# Nanobody contacts on an acyl carrier protein

An exposed methionine marks the binding site on this acyl carrier protein from Bacteroidota. It begins a helical face that runs from hydrophobic side chains to a cluster of acidic ones, with a loop alongside. The binder is a nanobody (VHH). All structures and binding effects described here are computed, and none is measured.

Target sequence: MDNKKLKETIISVVEDFFEDELEIEFDKSVTDCKLFGGDGPLDSMSLVTLLVNLEEVIEDEFNISLVLANEKAMSRRTSPFSRLNYLIDFILEEIQNSNEK

Starting nanobody: QVQLQESGGGLVQPGGSLRLSCAASGRTFGVRLMSWFRQAPGKEREFVAVALAGSGITFYADSVQGRFTVSRDDAKNTVYLQMNSLKPEDTAVYYCAILMRGPGGKLYFYWGQGTQVTVSA

A model of the two together, with the target as the first chain:
Amino acid sequence: MDNKKLKETIISVVEDFFEDELEIEFDKSVTDCKLFGGDGPLDSMSLVTLLVNLEEVIEDEFNISLVLANEKAMSRRTSPFSRLNYLIDFILEEIQNSNEK
Amino acid sequence: QVQLQESGGGLVQPGGSLRLSCAASGRTFGVRLMSWFRQAPGKEREFVAVALAGSGITFYADSVQGRFTVSRDDAKNTVYLQMNSLKPEDTAVYYCAILMRGPGGKLYFYWGQGTQVTVSA
């Protein structure tokens, strides 16, 4: 698994989602941008939609089956979905855990 | 080519209950989530509830948490919304929506026609 290629894929999916679904310009060079919560651009439904889209693209391109919108992630005090860099780190962690089984 | 058919709306007294159904038919390959939205007169459409495929995880708008329950029958590609303790504020057209692959392999929302729910004394 090439983590750089995975990161680039995640960023590309988020960029397309912002531009196509939210109609928000996205600077793909900035991974500390806000996503869900506070004054971020995602509400609960748009967040879930983005996560499902990520699951599908990752399965299609890397042959890895993930469920990102799970109870563990939704119950954390610091949401992995609040900023793009947290989301990327969470996805990398979930993929690593999946591979060790 | 996918069709969504909602049913179960109607007139009900405050405190009453209704159960909405939405069956997806036609080409329903790869349904990832099924959800409910509503739109009251003069307001924007708002999220109500969603059920994720596979995991069974559900989410609700704050305004309906504890009163509404979403569920799925995956064999029938049907989502349900059990609405209890209904209030006049719940009066709206209720739409079901599914997220699935469409043209170009991208995920799109597909919407039903809506069913009217009226909560009035």
């Amino acid at each position: 698994m090439d983590n750089k290629k995975l990161k680039e894929t995640i960023i590309s999916v988020v960029e397309d989602f912002f531009e196509d679904e939210l109609e928000i310009e996205f600077d793909k060079s900035v991974t500390d941008c806000k996503l869900f919560g506070g004054d971020g651009p995602l509400d609960s439904m748009s967040l879930v939609t983005l996560l499902v889209n990520l699951e599908e693209v990752i399965e299609d391109e890397f042959n890895i089956s993930l469920v990102l919108a799970n109870e563990k992630a939704m119950s954390r005090r610091t949401s992995p979905f609040s900023r793009l860099n947290y989301l990327i780190d969470f996805i990398l962690e979930e993929i690593q855990n999946s591979n060790e089984k | 080519q996918v069709q969504l058919q909602e049913s179960g709306g109607g007139l009900v007294q405050p405190g009453g209950s209704l159960r909405l159904s939405c069956a997806a038919s036609g080409r329903t390959f790869g349904v990832r989530l099924m959800s409910w939205f509503r739109q009251a007169p003069g307001k924007e459409r708002e999220f109500v509830a969603v059920a994720l495929a596979g995991s069974g995880i559900t989410f609700y708008a704050d305004s309906v948490q504890g009163r509404f329950t979403v569920s799925r029958d995956d064999a029938k590609n049907t989502v349900y919304l059990q609405m209890n303790s209904l209030k006049p504020e719940d009066t709206a057209v209720y739409y079901c929506a599914i997220l699935m692959r469409g043209p170009g392999g991208k995920l799109y929302f597909y919407w039903g026609q809506g069913t009217q729910v009226t909560v009035s004394a």

Numbering is sequential along each chain, without an antibody scheme. At the start, binder residues L33, F37, F47, V50 and F109 surround the target's M45, while binder R32 and R101 pair with the target's acidic E55, E56 and D60. Each design is built on the best one so far, called the reference, and compared with it. Changes always refer to the binder.

## CDR1 and CDR2 along the helix and loop

The first design, L52→V, shortens a CDR2 leucine that touches target V48 and A69. Judged against the starting nanobody, it confers greatly improved predicted binding and becomes the reference. The valine keeps only the V48 contact, while binder R32 and L99 lose nonpolar contacts with target E56 and T49. These losses do not explain the gain, although valine's shape may simply fit better.

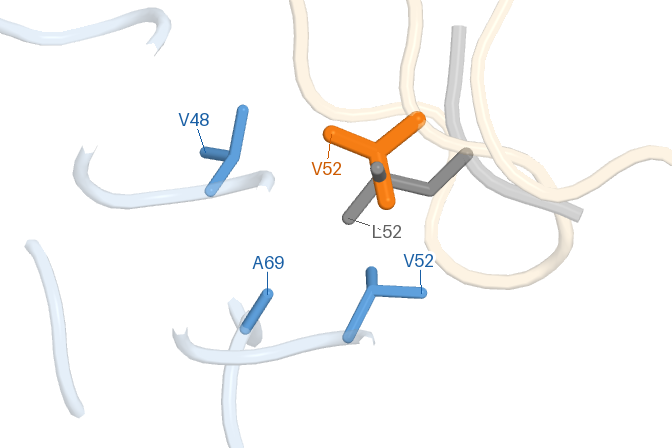
L52→V near target V48, V52 and A69, with the old side chain in gray, the new one in orange and target residues in blue. The close-ups each come from a single predicted structure, whose polar contacts are dashed; only those that persist from model to model count as bonds in the text.

In R32→K + V50→I + S55→K, the original arginine touches target V52 and forms salt bridges with E55 and E56, the valine contacts M45, and the serine hydrogen-bonds to the A69 backbone. The predicted verdict is weaker binding. The nanobody adopts a different pose, in which K32 loses the bridge to E55, I50 meets M74, and K55 bonds to S65 and the L66 backbone. No single change can be held responsible.

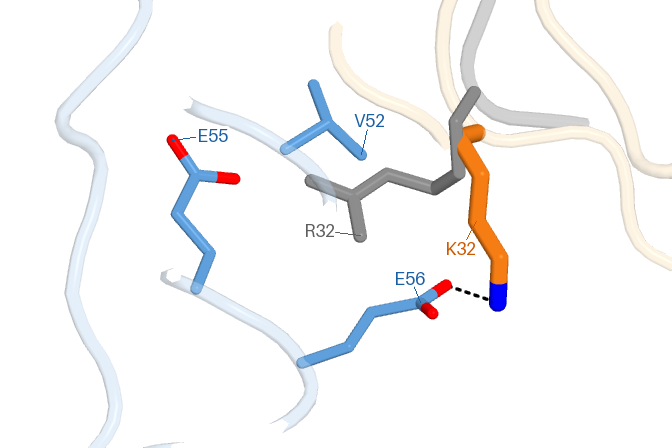
R32→K beside target V52, E55 and E56.

## The helix face from T49 to D60

L99→Y replaces a CDR3 leucine whose contact is target V52. Modelled binding under this change is improved, and the design becomes the reference. The tyrosine spans target T49, V52 and N53 and hydrogen-bonds to N53. A ring with a polar tip probably suits this partly hydrophobic, partly polar surface.

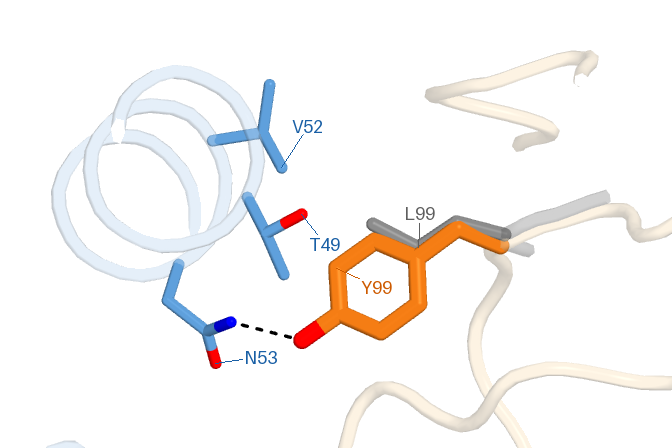
L99→Y with target T49, V52 and N53.

Y99→G + R101→Y + L107→S removes that tyrosine, an arginine paired with target E56 and D60, and a leucine lying across target V52, N53 and E56. Against the reference, the combination confers essentially no change in predicted binding and is not retained. G99 has no steady contact, but Y101 covers target N53, E56 and V57 and hydrogen-bonds to D60. S107 bonds to N53, and binder S35 gains contact with M45. The new interactions may offset those lost.

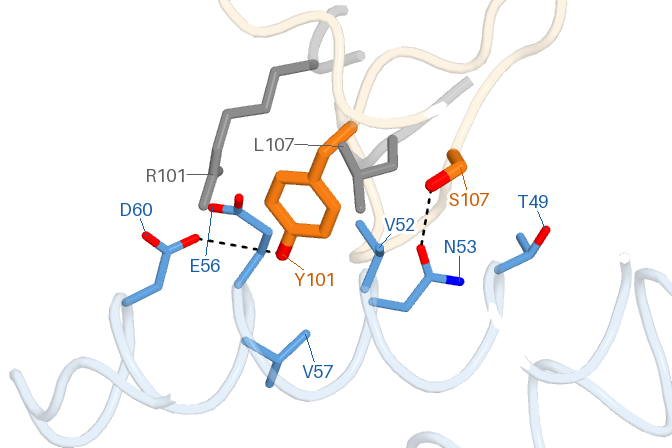
R101→Y and L107→S along target T49, V52, N53, E56, V57 and D60.

R32→S alters only the CDR1 arginine that rests on target V52 and E56 and bridges to E55 and E56. The computed verdict is worsened binding. Serine keeps just the V52 contact, suggesting that the arginine's reach and positive charge matter at this acidic patch.

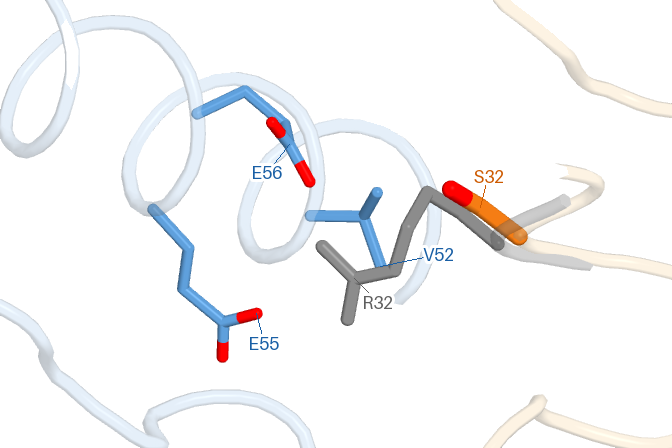
R32→S near target V52, E55 and E56.

Y99→Q exchanges the ring over target T49, V52 and N53 for a flexible amide. Predicted binding is severely impaired. Glutamine only grazes T49, and binder F37 and F109 lose contact with M45 and T49, respectively. The ring seems to support neighboring contacts as well as its own, a role that polarity alone does not fill.

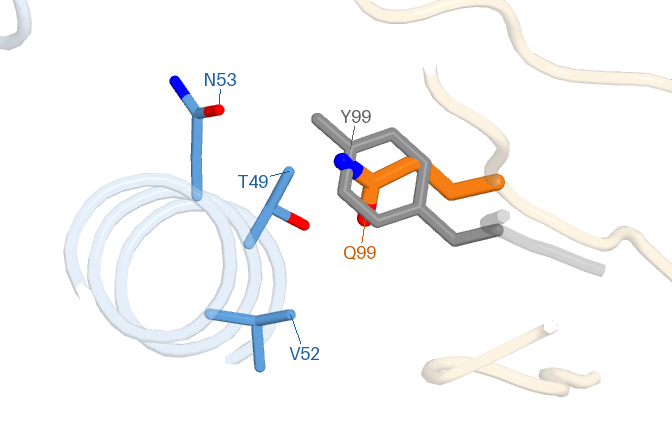
Y99→Q with target T49, V52 and N53.

## The flanks of the site

S35→T + F59→Y + L107→V changes a serine at the fringe of target M45, a phenylalanine against V48 and M74, and the leucine over target V52, N53 and E56. Relative to the reference, it confers sharply diminished predicted binding. The complex cannot be placed reliably, so no contacts are available to explain the loss.

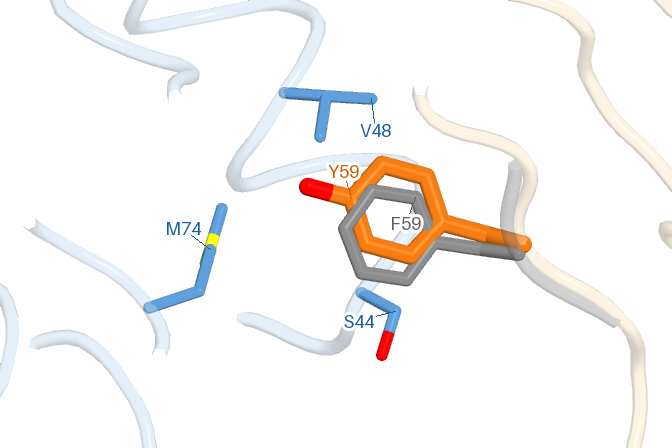
F59→Y laid onto the earlier design's pose, near target S44, V48 and M74.

I57→L moves the branch point of a CDR2 side chain that contacts target N70 and E71. The modelled verdict is steady binding, and the reference stands. Leucine keeps both contacts and adds A69, so this position appears to accept either shape.

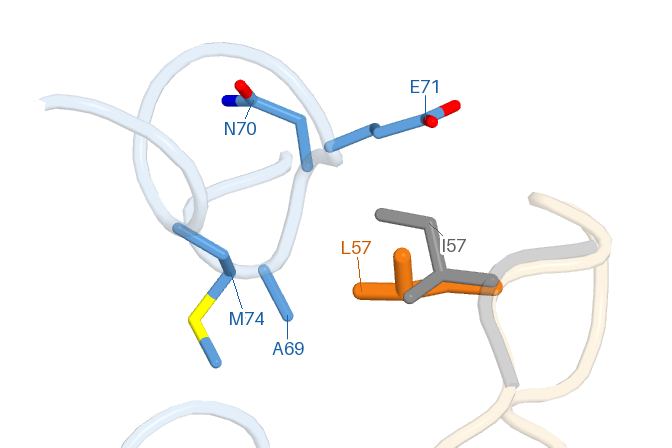
I57→L beside target A69, N70, E71 and M74.

Y108→E replaces a CDR3 tyrosine that has no consistent target contact. Binding is predicted to be preserved, and the change is not carried forward. The glutamate also stays clear of the target, which probably explains why its charge is tolerated.

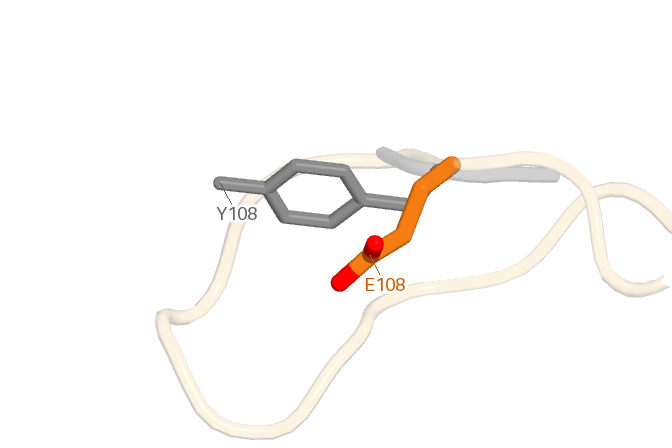
Y108→E, with no target residue close enough to be drawn.

## The acidic patch and the hydrophobic center

R32→E reverses the charge of the residue that bridges to target E55 and E56. Judged against the reference, it confers diminished computed binding. Glutamate still touches target V52 and E56, but forms no salt bridge and brings a like charge close to E56. Since serine also fares worse, the missing positive charge may matter as much as any repulsion.

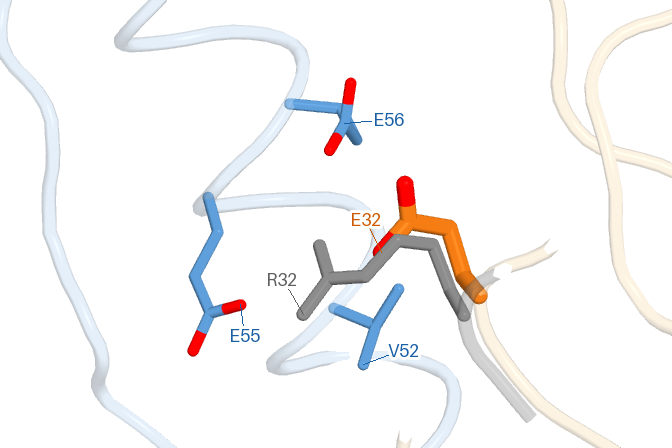
R32→E beside target V52, E55 and E56.

V52→I + F59→V + F109→L alters the binder's valine against target V48, its phenylalanine against V48 and M74, and its phenylalanine against M45 and T49. The predicted verdict is much weaker binding. I52 retains V48, but V59 only brushes S44 and V48, L109 has no steady contact, and binder L33 loses V48. The smaller replacements for the rings probably leave the hydrophobic surface poorly covered, although the changes are not separated here.

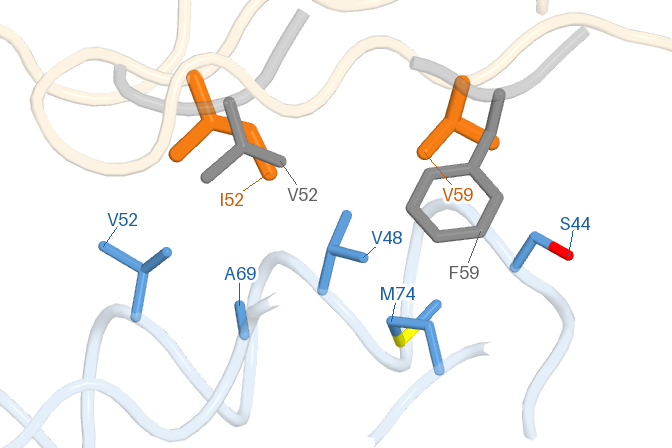
F59→V and V52→I near target S44, V48, V52, A69 and M74.

F59→Y + Y99→G + L107→R changes the ring against target V48 and M74, the ring bonded to N53, and the leucine over target V52, N53 and E56. Modelled binding is impaired. Y59 adds hydrogen bonds to the backbone of A69 and N70, R107 bonds to N53 and pairs with E56, and binder I57 gains A69. However, G99 makes no steady contact and binder L33 loses V48. The added polar contacts may not repay the lost nonpolar ones.

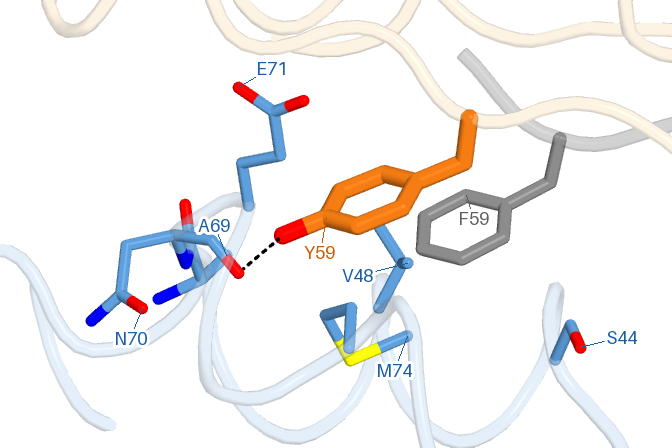
F59→Y with target S44, V48, A69, N70, E71 and M74.

S35→I + I57→N + L107→T replaces the serine bordering target M45, the isoleucine against N70 and E71, and the same CDR3 leucine. Compared with the reference, it confers greatly diminished predicted binding. No dependable pose emerges. As in the earlier design without one, positions 35 and 107 both receive β-branched residues, but neither is isolated as the cause.

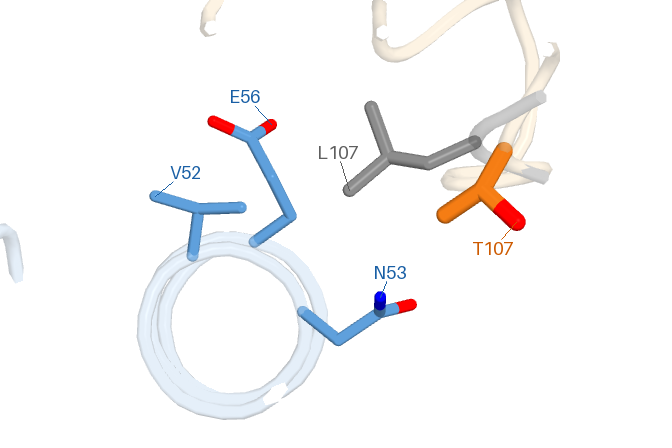
L107→T laid onto the earlier design's pose, near target V52, N53 and E56.

V52→E puts an acid in place of the binder valine that touches target V48. The computed verdict is steady binding, and valine stays. Glutamate maintains the V48 contact despite approaching the like charge of target E55. The position evidently need not be hydrophobic, and the contacts leave unexplained why both residues fare better than the starting leucine.

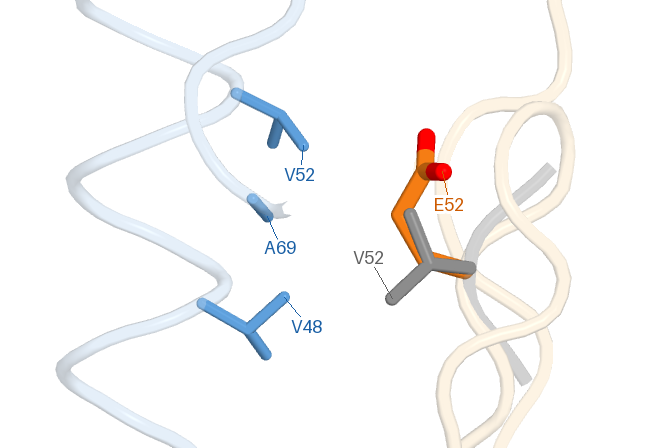
V52→E near target V48, V52 and A69.

R32→K + K106→R + F109→T changes the arginine paired with target E55 and E56, a lysine only marginally touching D20, and the ring against M45 and T49. Predicted binding is heavily impaired. The pose shifts, K32 bridges only to E56, R106 pairs with D16, and T109 has no steady contact. Binder Y99 gains M45 but loses target V52, and binder L107 loses E56. Removing the ring may unsettle CDR3, though the other changes could contribute.

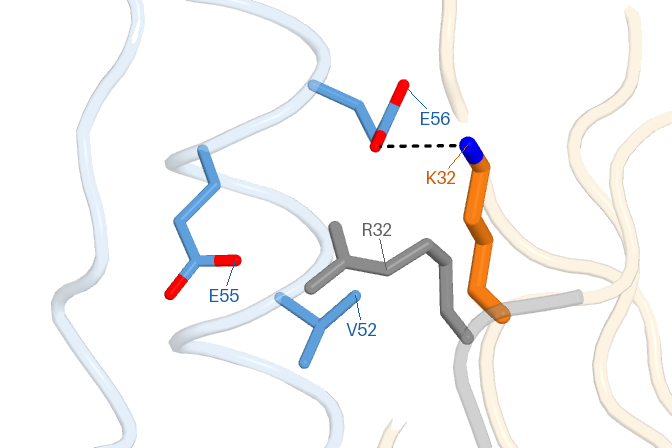
R32→K with target V52, E55 and E56.

## Around M45 and the target loop

V50→F enlarges a CDR2 residue in contact with target M45. Against the reference, it confers diminished modelled binding. The ring touches both M45 and V48, but binder L33 loses T49. Extra bulk here may displace neighboring side chains from the helix.

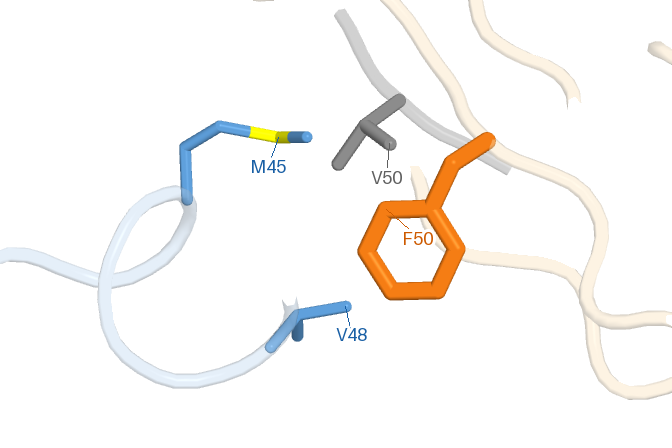
V50→F beside target M45 and V48.

M34→L + G54→A + I57→L changes two residues without steady target contacts and the isoleucine against target N70 and E71. The predicted verdict is improved binding, and this design becomes the reference. L34 remains off the interface, A54 reaches target V67, and L57 keeps N70 and E71. Binder V52 and S55 gain contact with A69 and N70, respectively, and R32 gains a salt bridge with E59. CDR2 seems to sit more closely against the loop. Because I57→L alone makes little difference, the gain probably requires at least one of the other changes.

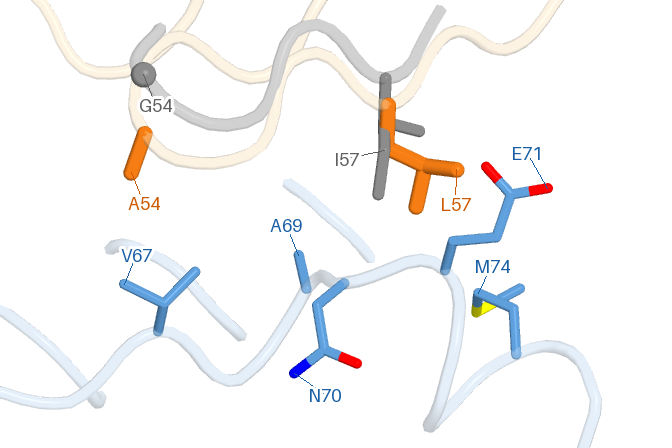
I57→L and G54→A near target V67, A69, N70, E71 and M74.

F109→Y adds a hydroxyl to the ring that, in this reference, contacts target M45. Binding is predicted to be impaired. Tyrosine keeps M45 and gains a hydrogen bond to T49, so the contacts do not explain the decline. The bond may not repay the cost of taking the hydroxyl out of water.

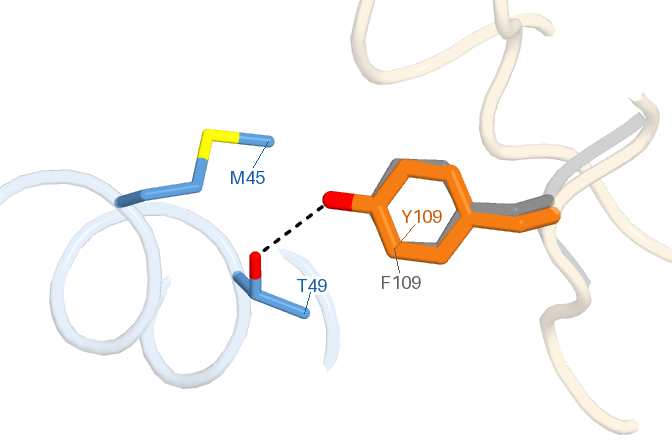
F109→Y with target M45 and T49.

## The complex and what the predictions favor

The best design carries M34→L + L52→V + G54→A + I57→L + L99→Y. Its predicted binding is far better than that of the starting nanobody, and its interface is modelled with confidence.

Best design: QVQLQESGGGLVQPGGSLRLSCAASGRTFGVRLLSWFRQAPGKEREFVAVAVAASGLTFYADSVQGRFTVSRDDAKNTVYLQMNSLKPEDTAVYYCAIYMRGPGGKLYFYWGQGTQVTVSA

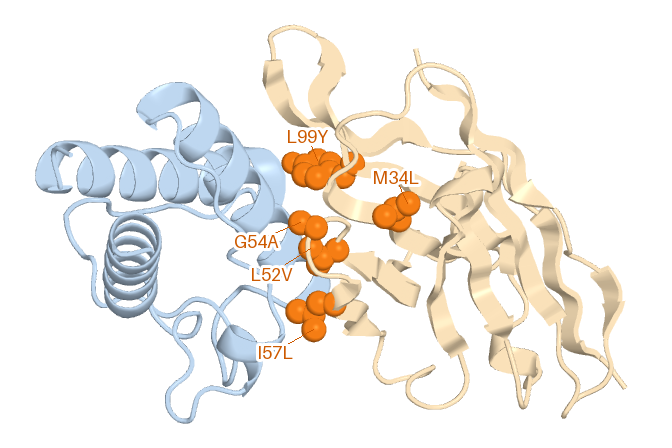
The whole final complex, with the target in pale blue, the binder in pale orange and side chains that differ from the start as orange spheres.

The predictions favor a hydrophobic enclosure for target M45, formed by binder F37, F47, V50 and F109, with L33 and F59 covering nearby V48. They favor tyrosine at binder position 99, where the ring lies on the helix and bonds to target N53. Arginine at position 32 suits the acidic patch. R101 and L107 also serve this end of the helix, although they can be replaced together with Y99 when other contacts form. Near target V48 and the V67–E71 loop, the predictions favor valine over leucine at binder position 52 and, as a set, A54 and L57 with L34 off the interface.

They disfavor serine or glutamate at binder position 32, phenylalanine at 50, glutamine at 99 and tyrosine at 109. Combinations that remove the ring at 109, or put β-branched residues at both 35 and 107, also fare poorly. On this target, an added hydrogen bond or salt bridge does not by itself improve predicted binding, and the safer changes appear to be those that preserve the nonpolar contacts along the helix.